The target is a MltR family transcriptional regulator from Betaproteobacteria.

Target sequence: MALPENIDFRQINDLIGAFNKESDRGAAILAGSFLEHYLGVYLQSKTVDAKVAEKLFGAMGPLATFSQRVAVAYAFGFIDKELYRNIELIRKIRNYFAHHPFEGTFESDEVKGKVLSLSTYGGSPANYSAAHARQVYVFACGVICGHFWKRMHDSSEKNDEARAGGAQSM

Starting nanobody, numbered sequentially rather than by an antibody scheme: QVQLVESGGGLVQAEGSLRLSCLVSGDIGFFYLLGWYRQAPGKQREFVARIFWNDAPYYADSVRGRFTISKDNSKKTLYLQMGSLQPEDTAVYYCRLESDESYWGQGTQVTVSS

The predicted pose of the binder on its target:
């Protein structure tokens, strides 16, 4: 499913809510893939002309995958180390569910370790539950998308100023 | 310029009840977590309870069944209803907001005497 370029990050919770009754896998893949897409939108906003750069993010382009987008975002300083660490945890959780189409769960030891490592986890490891872990994961995806949205709006204002003024001298 | 202001702390007898409030001001966005943490003298700050933007609650084991977290979106207020209080619940209680950034209140003292 192709997501709109300007999709409101707040829609991620509503979309996941529609699927939450059915499986942890559905929620995890949808939320993680939403972040993958929105990271692409964020990176595209950092190019001189987002439409000219569009083929970089296509299926055969150098920024087609989640892993490629995260690596470039960190390598060029568009995200800091803490954000990079959290997105990598999200990517790995999404990949776990992609590889476990029937048995994937937030109760698995593989997922549990990664959820406990997210900055948004605030509870005791002893009090872990799949329902809470799923909420933490979805929250992490949503907050990071919100962070990118906020920075794109700030960047858009700066880009409009730059286009109007030409050179960046002040 | 998010601000958090706690109130409702005080001295209470063991087995008593107390309700803490946290008034939240400023633009907190759509995705957020509100929560309560506490710090007893000489101990590290510990998680007590949290509530997600969609009203899903989560509790530390030590308070489950005794404390209830809730919020009133129209009043922009987070609550912690504390029941069956014990001396071990004595601490400074802090309100916390998590979004793309994390904000803390100043704290309110709760003292449970035997």
């Amino acid at each position: 499913m192709a997501l709109p370029e300007n999709i409101d990050f707040r829609q991620i919770n509503d979309l996941i809510g529609a699927f939450n009754k059915e499986s942890d896998r559905g929620a995890a893949i949808l939320a993680g893939s939403f972040l993958e897409h929105y990271l692409g939108v964020y990176l595209q906003s950092k190019t001189v002309d987002a439409k000219v750069a569009e083929k970089l993010f296509g299926a055969m382009g150098p920024l087609a995958t989640f892993s490629q987008r995260v690596a470039v975002a960190y390598a060029f300083g568009f995200i800091d180390k803490e954000l990079y660490r959290n997105i990598e945890l999200i990517r790995k959780i999404r990949n776990y569910f992609a590889h476990h189409p029937f048995e994937g769960t937030f109760e698995s030891d593989e997922v549990k370790g990664k959820v406990l490592s997210l900055s948004t986890y605030g509870g005791s490891p002893a009090n872990y539950s799949a329902a809470h872990a799923r909420q933490v994961y979805v929250f992490a995806c949503g907050v990071i998308c919100g962070h990118f949205w906020k920075r794109m709006h700030d960047s858009s204002e700066k880009n409009d100023e730059a286009r109007a003024g030409g050179a960046q001298s002040m | 310029q998010v601000q958090l202001v706690e109130s409702g702390g005080g001295l209470v007898q063991a087995e008593g009840s107390l309700r803490l409030s946290c008034l939240v001001s400023g633009d907190i966005g759509f995705f957020y977590l509100l929560g309560w943490y506490r710090q007893a003298p000489g101990k590290q700050r510990e998680f007590v309870a949290r509530i997600f933007w969609n009203d899903a609650p989560y509790y530390a084991d030590s308070v489950r069944g005794r404390f209830t977290i809730s919020k009133d979106n129209s009043k922009k207020t987070l609550y912690l209803q504390m029941g069956s209080l014990q001396p071990e619940d004595t601490a400074v209680y802090y309100c916390r907001l998590e979004s793309d950034e994390s904000y803390w209140g100043q704290g309110t003292q709760v003292t449970v005497s035997s």

All structures and outcomes here are computed predictions, not laboratory measurements.

Does the F31L mutant, altered in the binder's CDR1, gain or lose affinity? It is predicted to lose affinity. F31 rests against the target's F9, I12, N13, G142 and V143. Leucine keeps the last three, adds target F139 and makes a backbone hydrogen bond to N13, but lets go of F9 and I12. The larger ring probably spans this patch better, and the starting design remains the parent.

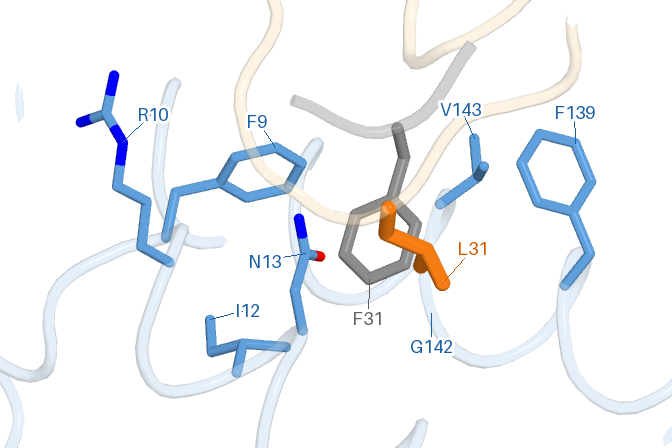
F31L beside target F9, I12, N13, F139, G142 and V143, with the old side chain gray, the new one orange and the target's residues blue. Only one of the repeated predictions is pictured each time, with dashes for its possible hydrogen bonds; a bond that most other predictions lack is treated as absent in the text.

Can Y32D, also in CDR1, out-bind the parent? No, it is predicted to fall far short. Y32 only grazes target F139, yet with aspartate there the binder cannot be placed reliably. So light a contact does not explain the loss; the tyrosine may help shape the loop.

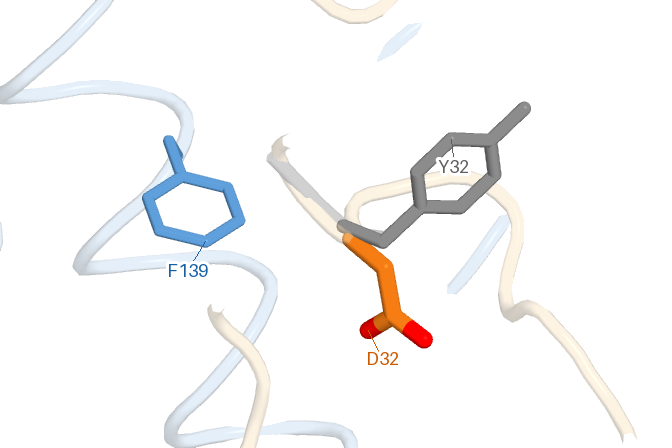
Y32D laid onto the parent's pose, with target F139.

Compared with the parent, does Y58L in CDR2 improve binding? No, predicted binding declines sharply. Y58 lies against target N127 and H132 and hydrogen-bonds to the N127 backbone, whereas the mutant has no dependable binding mode. A branched leucine may be a poor replacement for a flat ring beside H132.

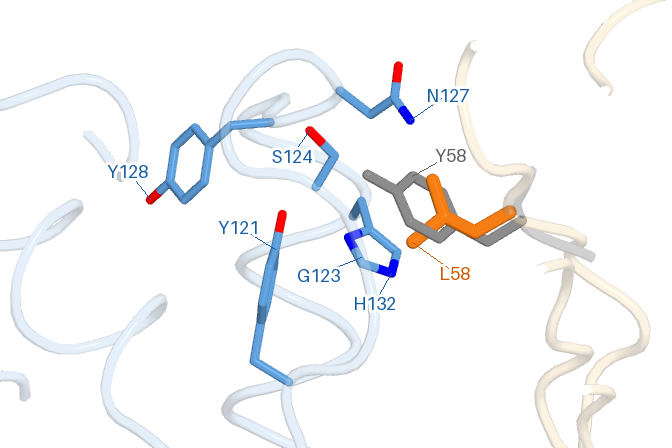
Y58L with target Y121, S124, N127 and H132.

True or false: does R50S in CDR2 make a weaker binder? True, it is modelled as much weaker. R50 hydrogen-bonds to target H132 and the backbone of T120, and with serine the placement of the binder becomes uncertain. Serine can form hydrogen bonds too, but is probably too short to bridge these partners.

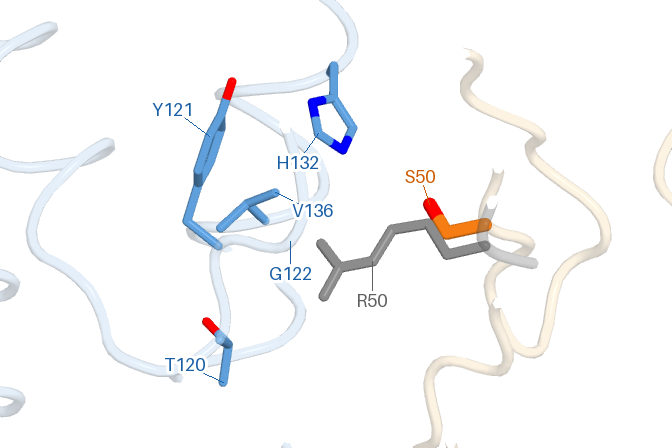
R50S with target T120, Y121, G122, H132 and V136.

Does L33G in CDR1 reduce affinity? Yes, computed affinity drops steeply. L33 sits against target F139, and the mutant finds no convincing fit. Glycine removes the nonpolar side chain and loosens the backbone, either of which could account for the loss.

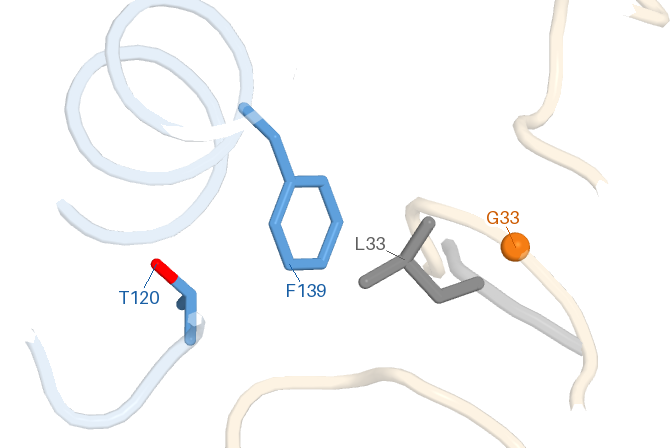
L33G laid onto the parent's pose, with target T120 and F139.

Is affinity gained or lost with F52W in CDR2? A great deal is predicted to be lost. F52 nestles among H132, Q135, V136 and F139 on a target helix, while the tryptophan mutant cannot be positioned with confidence. Tryptophan is still aromatic, so the likely trouble is that its double ring has the wrong size and shape for the space.

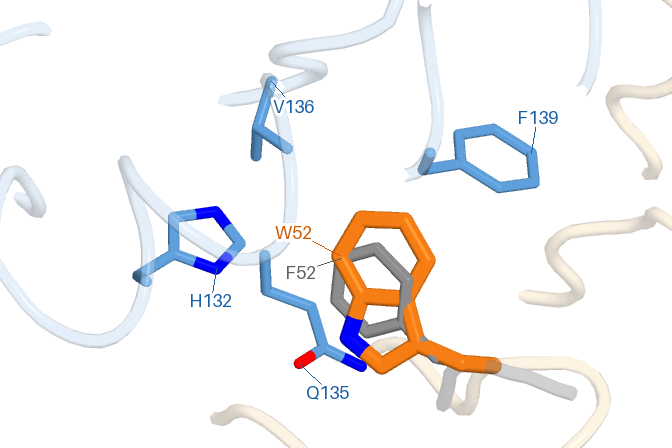
F52W with target H132, Q135, V136 and F139.

Can the CDR2 mutant Y58H bind more tightly than the parent? No, it is expected to bind far less tightly. The tyrosine's contacts with target N127 and H132 give way to an uncertain complex. Histidine keeps a flat ring, but a smaller and more polar one, which suggests that flatness alone is not enough here.

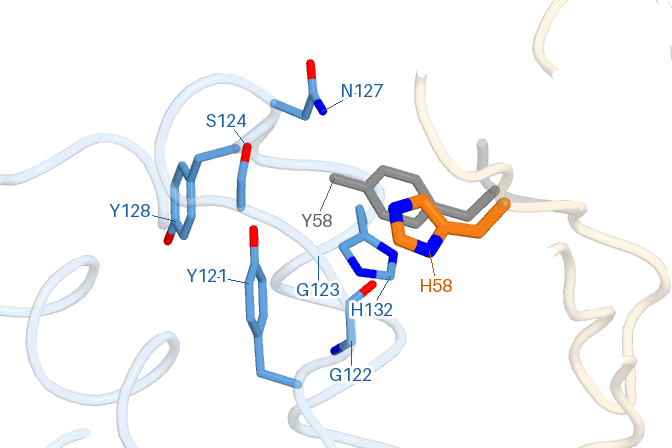
Y58H with target Y121, S124, N127 and H132.

Set against the parent, does F52I in CDR2 bind better? No, modelled binding is much worse. No reliable arrangement replaces the one in which F52 meets target H132, Q135, V136 and F139. Isoleucine is nonpolar but branched and smaller; taken with the tryptophan result, this points to a site that suits phenylalanine's particular shape.

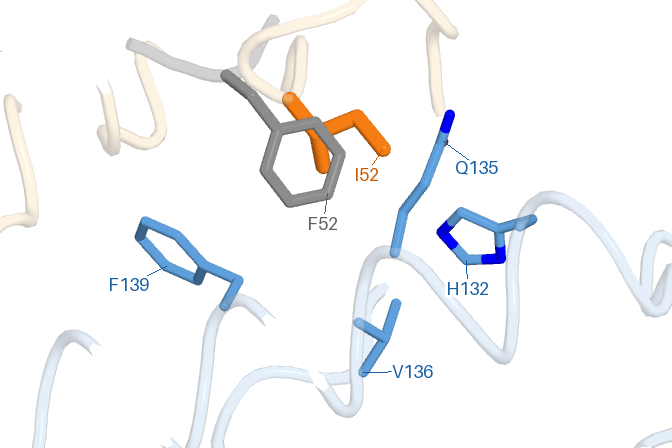
F52I with target H132, Q135, V136 and F139.

Is it true that Y58F in CDR2 weakens the binder? No, it is predicted to strengthen it, and this mutant becomes the parent. Without its hydroxyl, the ring stays against target H132 but gives up the hydrogen bond and packing with N127. Elsewhere, the binder's framework residue Y37 now meets target G123, and its F47 meets target S124 and P125, while its F31 and W53 stop packing against target N13. Given the leucine and histidine results, the six-membered ring seems to be what matters, and dropping the hydroxyl may let the framework settle closer to the target loop.

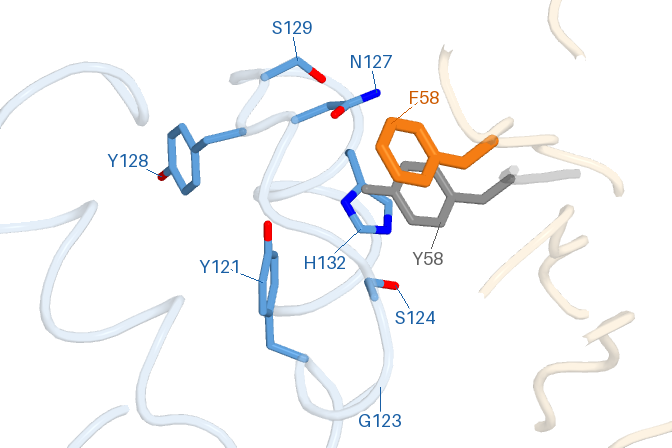
Y58F with target G123, S124, N127 and H132.

Does R96N in CDR3 lower affinity? Yes, predicted affinity decreases, so R96 stays. The arginine just brushes target G122, and asparagine makes no lasting contact. Binder Y37 and R50 gain hydrogen bonds to the backbones of target G122 and Y121, respectively, but Y37 leaves G123, and binder F47 and R50 lose their contacts with target S124. The long arginine may help set how this loop meets the binder.

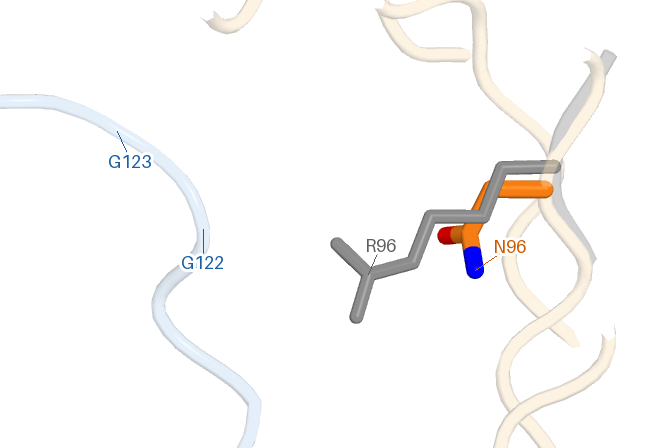
R96N with target G122 and G123.

Does the CDR3 mutant E98I gain or lose affinity? It gains predicted affinity, and E98I joins Y58F in the parent. E98 only skims target T120, G122 and F139, whereas isoleucine packs against F139, plausibly a better neighbor for that ring than a charged carboxylate. Binder Y37 and R96 also gain hydrogen bonds to the backbone of target G122, though Y37 leaves G123. Binder R50 trades its hydrogen bond to target S124 for one to the Y121 backbone.

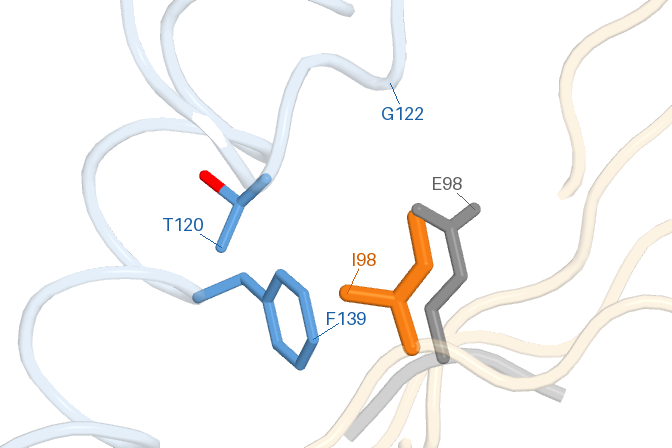
E98I with target T120, G122 and F139.

Can N54I in CDR2 out-bind this parent? No, its computed binding falls well short. N54 hydrogen-bonds to target Q135, which an isoleucine side chain cannot do, and the mutant has no trustworthy placement. The small amide probably matters for that bond, for the turn of the loop, or both.

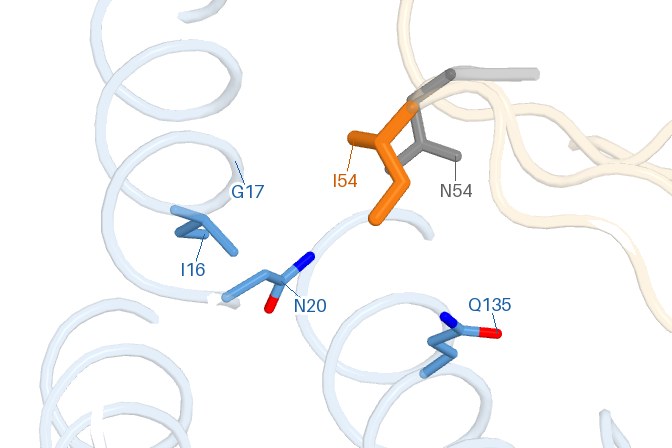
N54I with target I16, G17, N20 and Q135.

Now that the parent carries Y58F/E98I, does F52I in CDR2 improve binding? No, predicted binding again declines heavily. F52 still sits among target H132, Q135, V136 and F139, and isoleucine again leaves the complex in doubt. The gains elsewhere apparently do not relax the need for this ring.

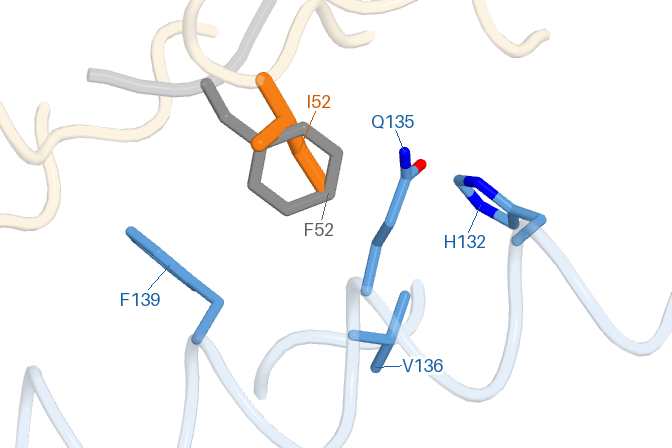
F52I in the Y58F/E98I parent, with target H132, Q135, V136 and F139.

True or false: does D27Q in CDR1 weaken binding? False; predicted binding barely shifts, and the parent is kept. D27 forms a salt bridge with target K150, while neutral glutamine has no persistent partner on the target. The bridge seems to add little, as is common for charge pairs exposed to water.

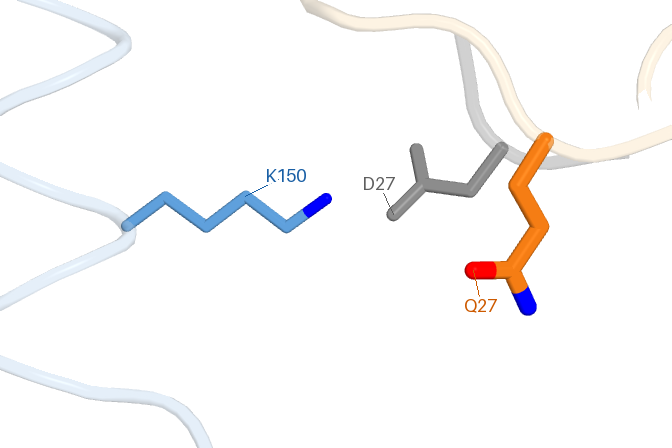
D27Q with target K150.

Does P57A in CDR2 reduce affinity? No, computed affinity increases, and the substitution is carried forward alongside Y58F/E98I. Neither proline nor alanine keeps in touch with the target, so contacts do not explain the gain. Releasing proline's backbone constraint might help the neighboring binder residue F58 settle.

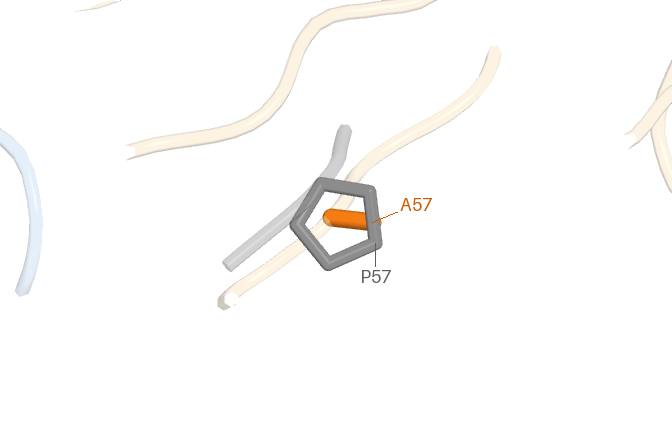
P57A, with no target residue close enough to be drawn.

Is affinity gained or lost with Y32L in CDR1? The prediction is a large loss, so the parent stands. Leucine, like tyrosine, only grazes target F139. Binder F30 gains contacts with target G146 and W149, and binder D100 a salt bridge with target K150, but binder R96 loses both its hydrogen bond and its packing with target G122. Since aspartate also fares badly here, the tyrosine may support the surrounding loops in a way neither replacement can.

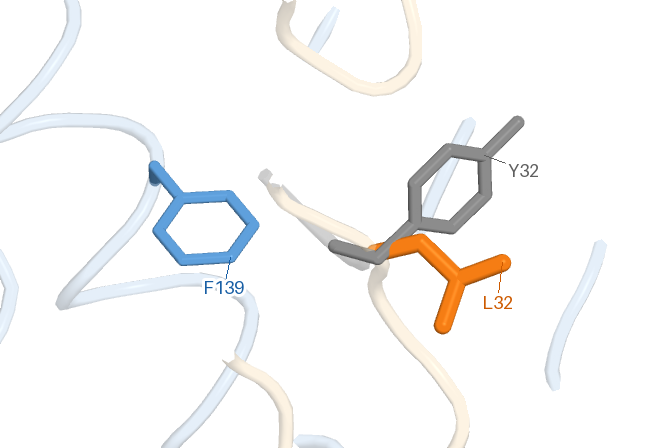
Y32L with target F139.

The best design overall is P57A/Y58F/E98I, with a confidently modelled interface and far better predicted binding than the start.

Final sequence: QVQLVESGGGLVQAEGSLRLSCLVSGDIGFFYLLGWYRQAPGKQREFVARIFWNDAAFYADSVRGRFTISKDNSKKTLYLQMGSLQPEDTAVYYCRLISDESYWGQGTQVTVSS

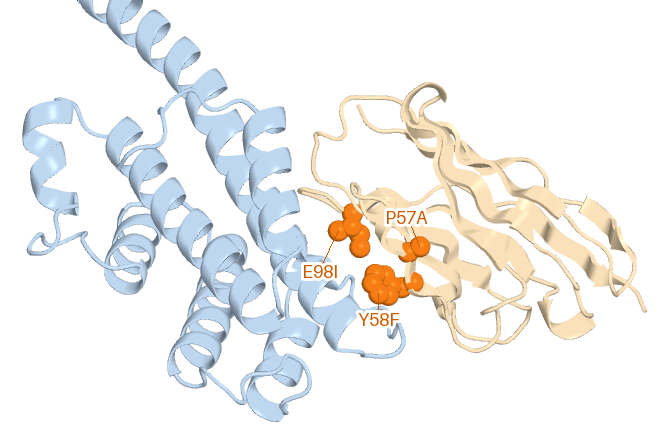
The whole final complex, with the target pale blue, the binder pale orange and the side chains that differ from the start as orange spheres.

For this target, the predictions favor nonpolar cover of the helical surface around F139, supplied by the binder's F31, L33, F52, W53 and I98. Shape counts as well as greasiness. Phenylalanine is preferred to leucine at binder position 31 and to both tryptophan and isoleucine at 52. At 58, against target H132, it is the best of the side chains tried, and at 98 isoleucine is preferred to glutamate.

Around that core, the predictions favor well-placed hydrogen bonds: the binder's long R50 reaching target H132 and the Y121 backbone, its R96 reaching the target's G122 backbone, and its N54 pairing with target Q135. They also favor tyrosine at binder position 32 and alanine over proline at 57, despite little or no direct contact, while the salt bridge from position 27 appears dispensable. The substitutions to avoid are those that shorten either arginine, strip the side chain from 33, make 54 nonpolar, or replace the six-membered rings at 31, 32, 52 and 58.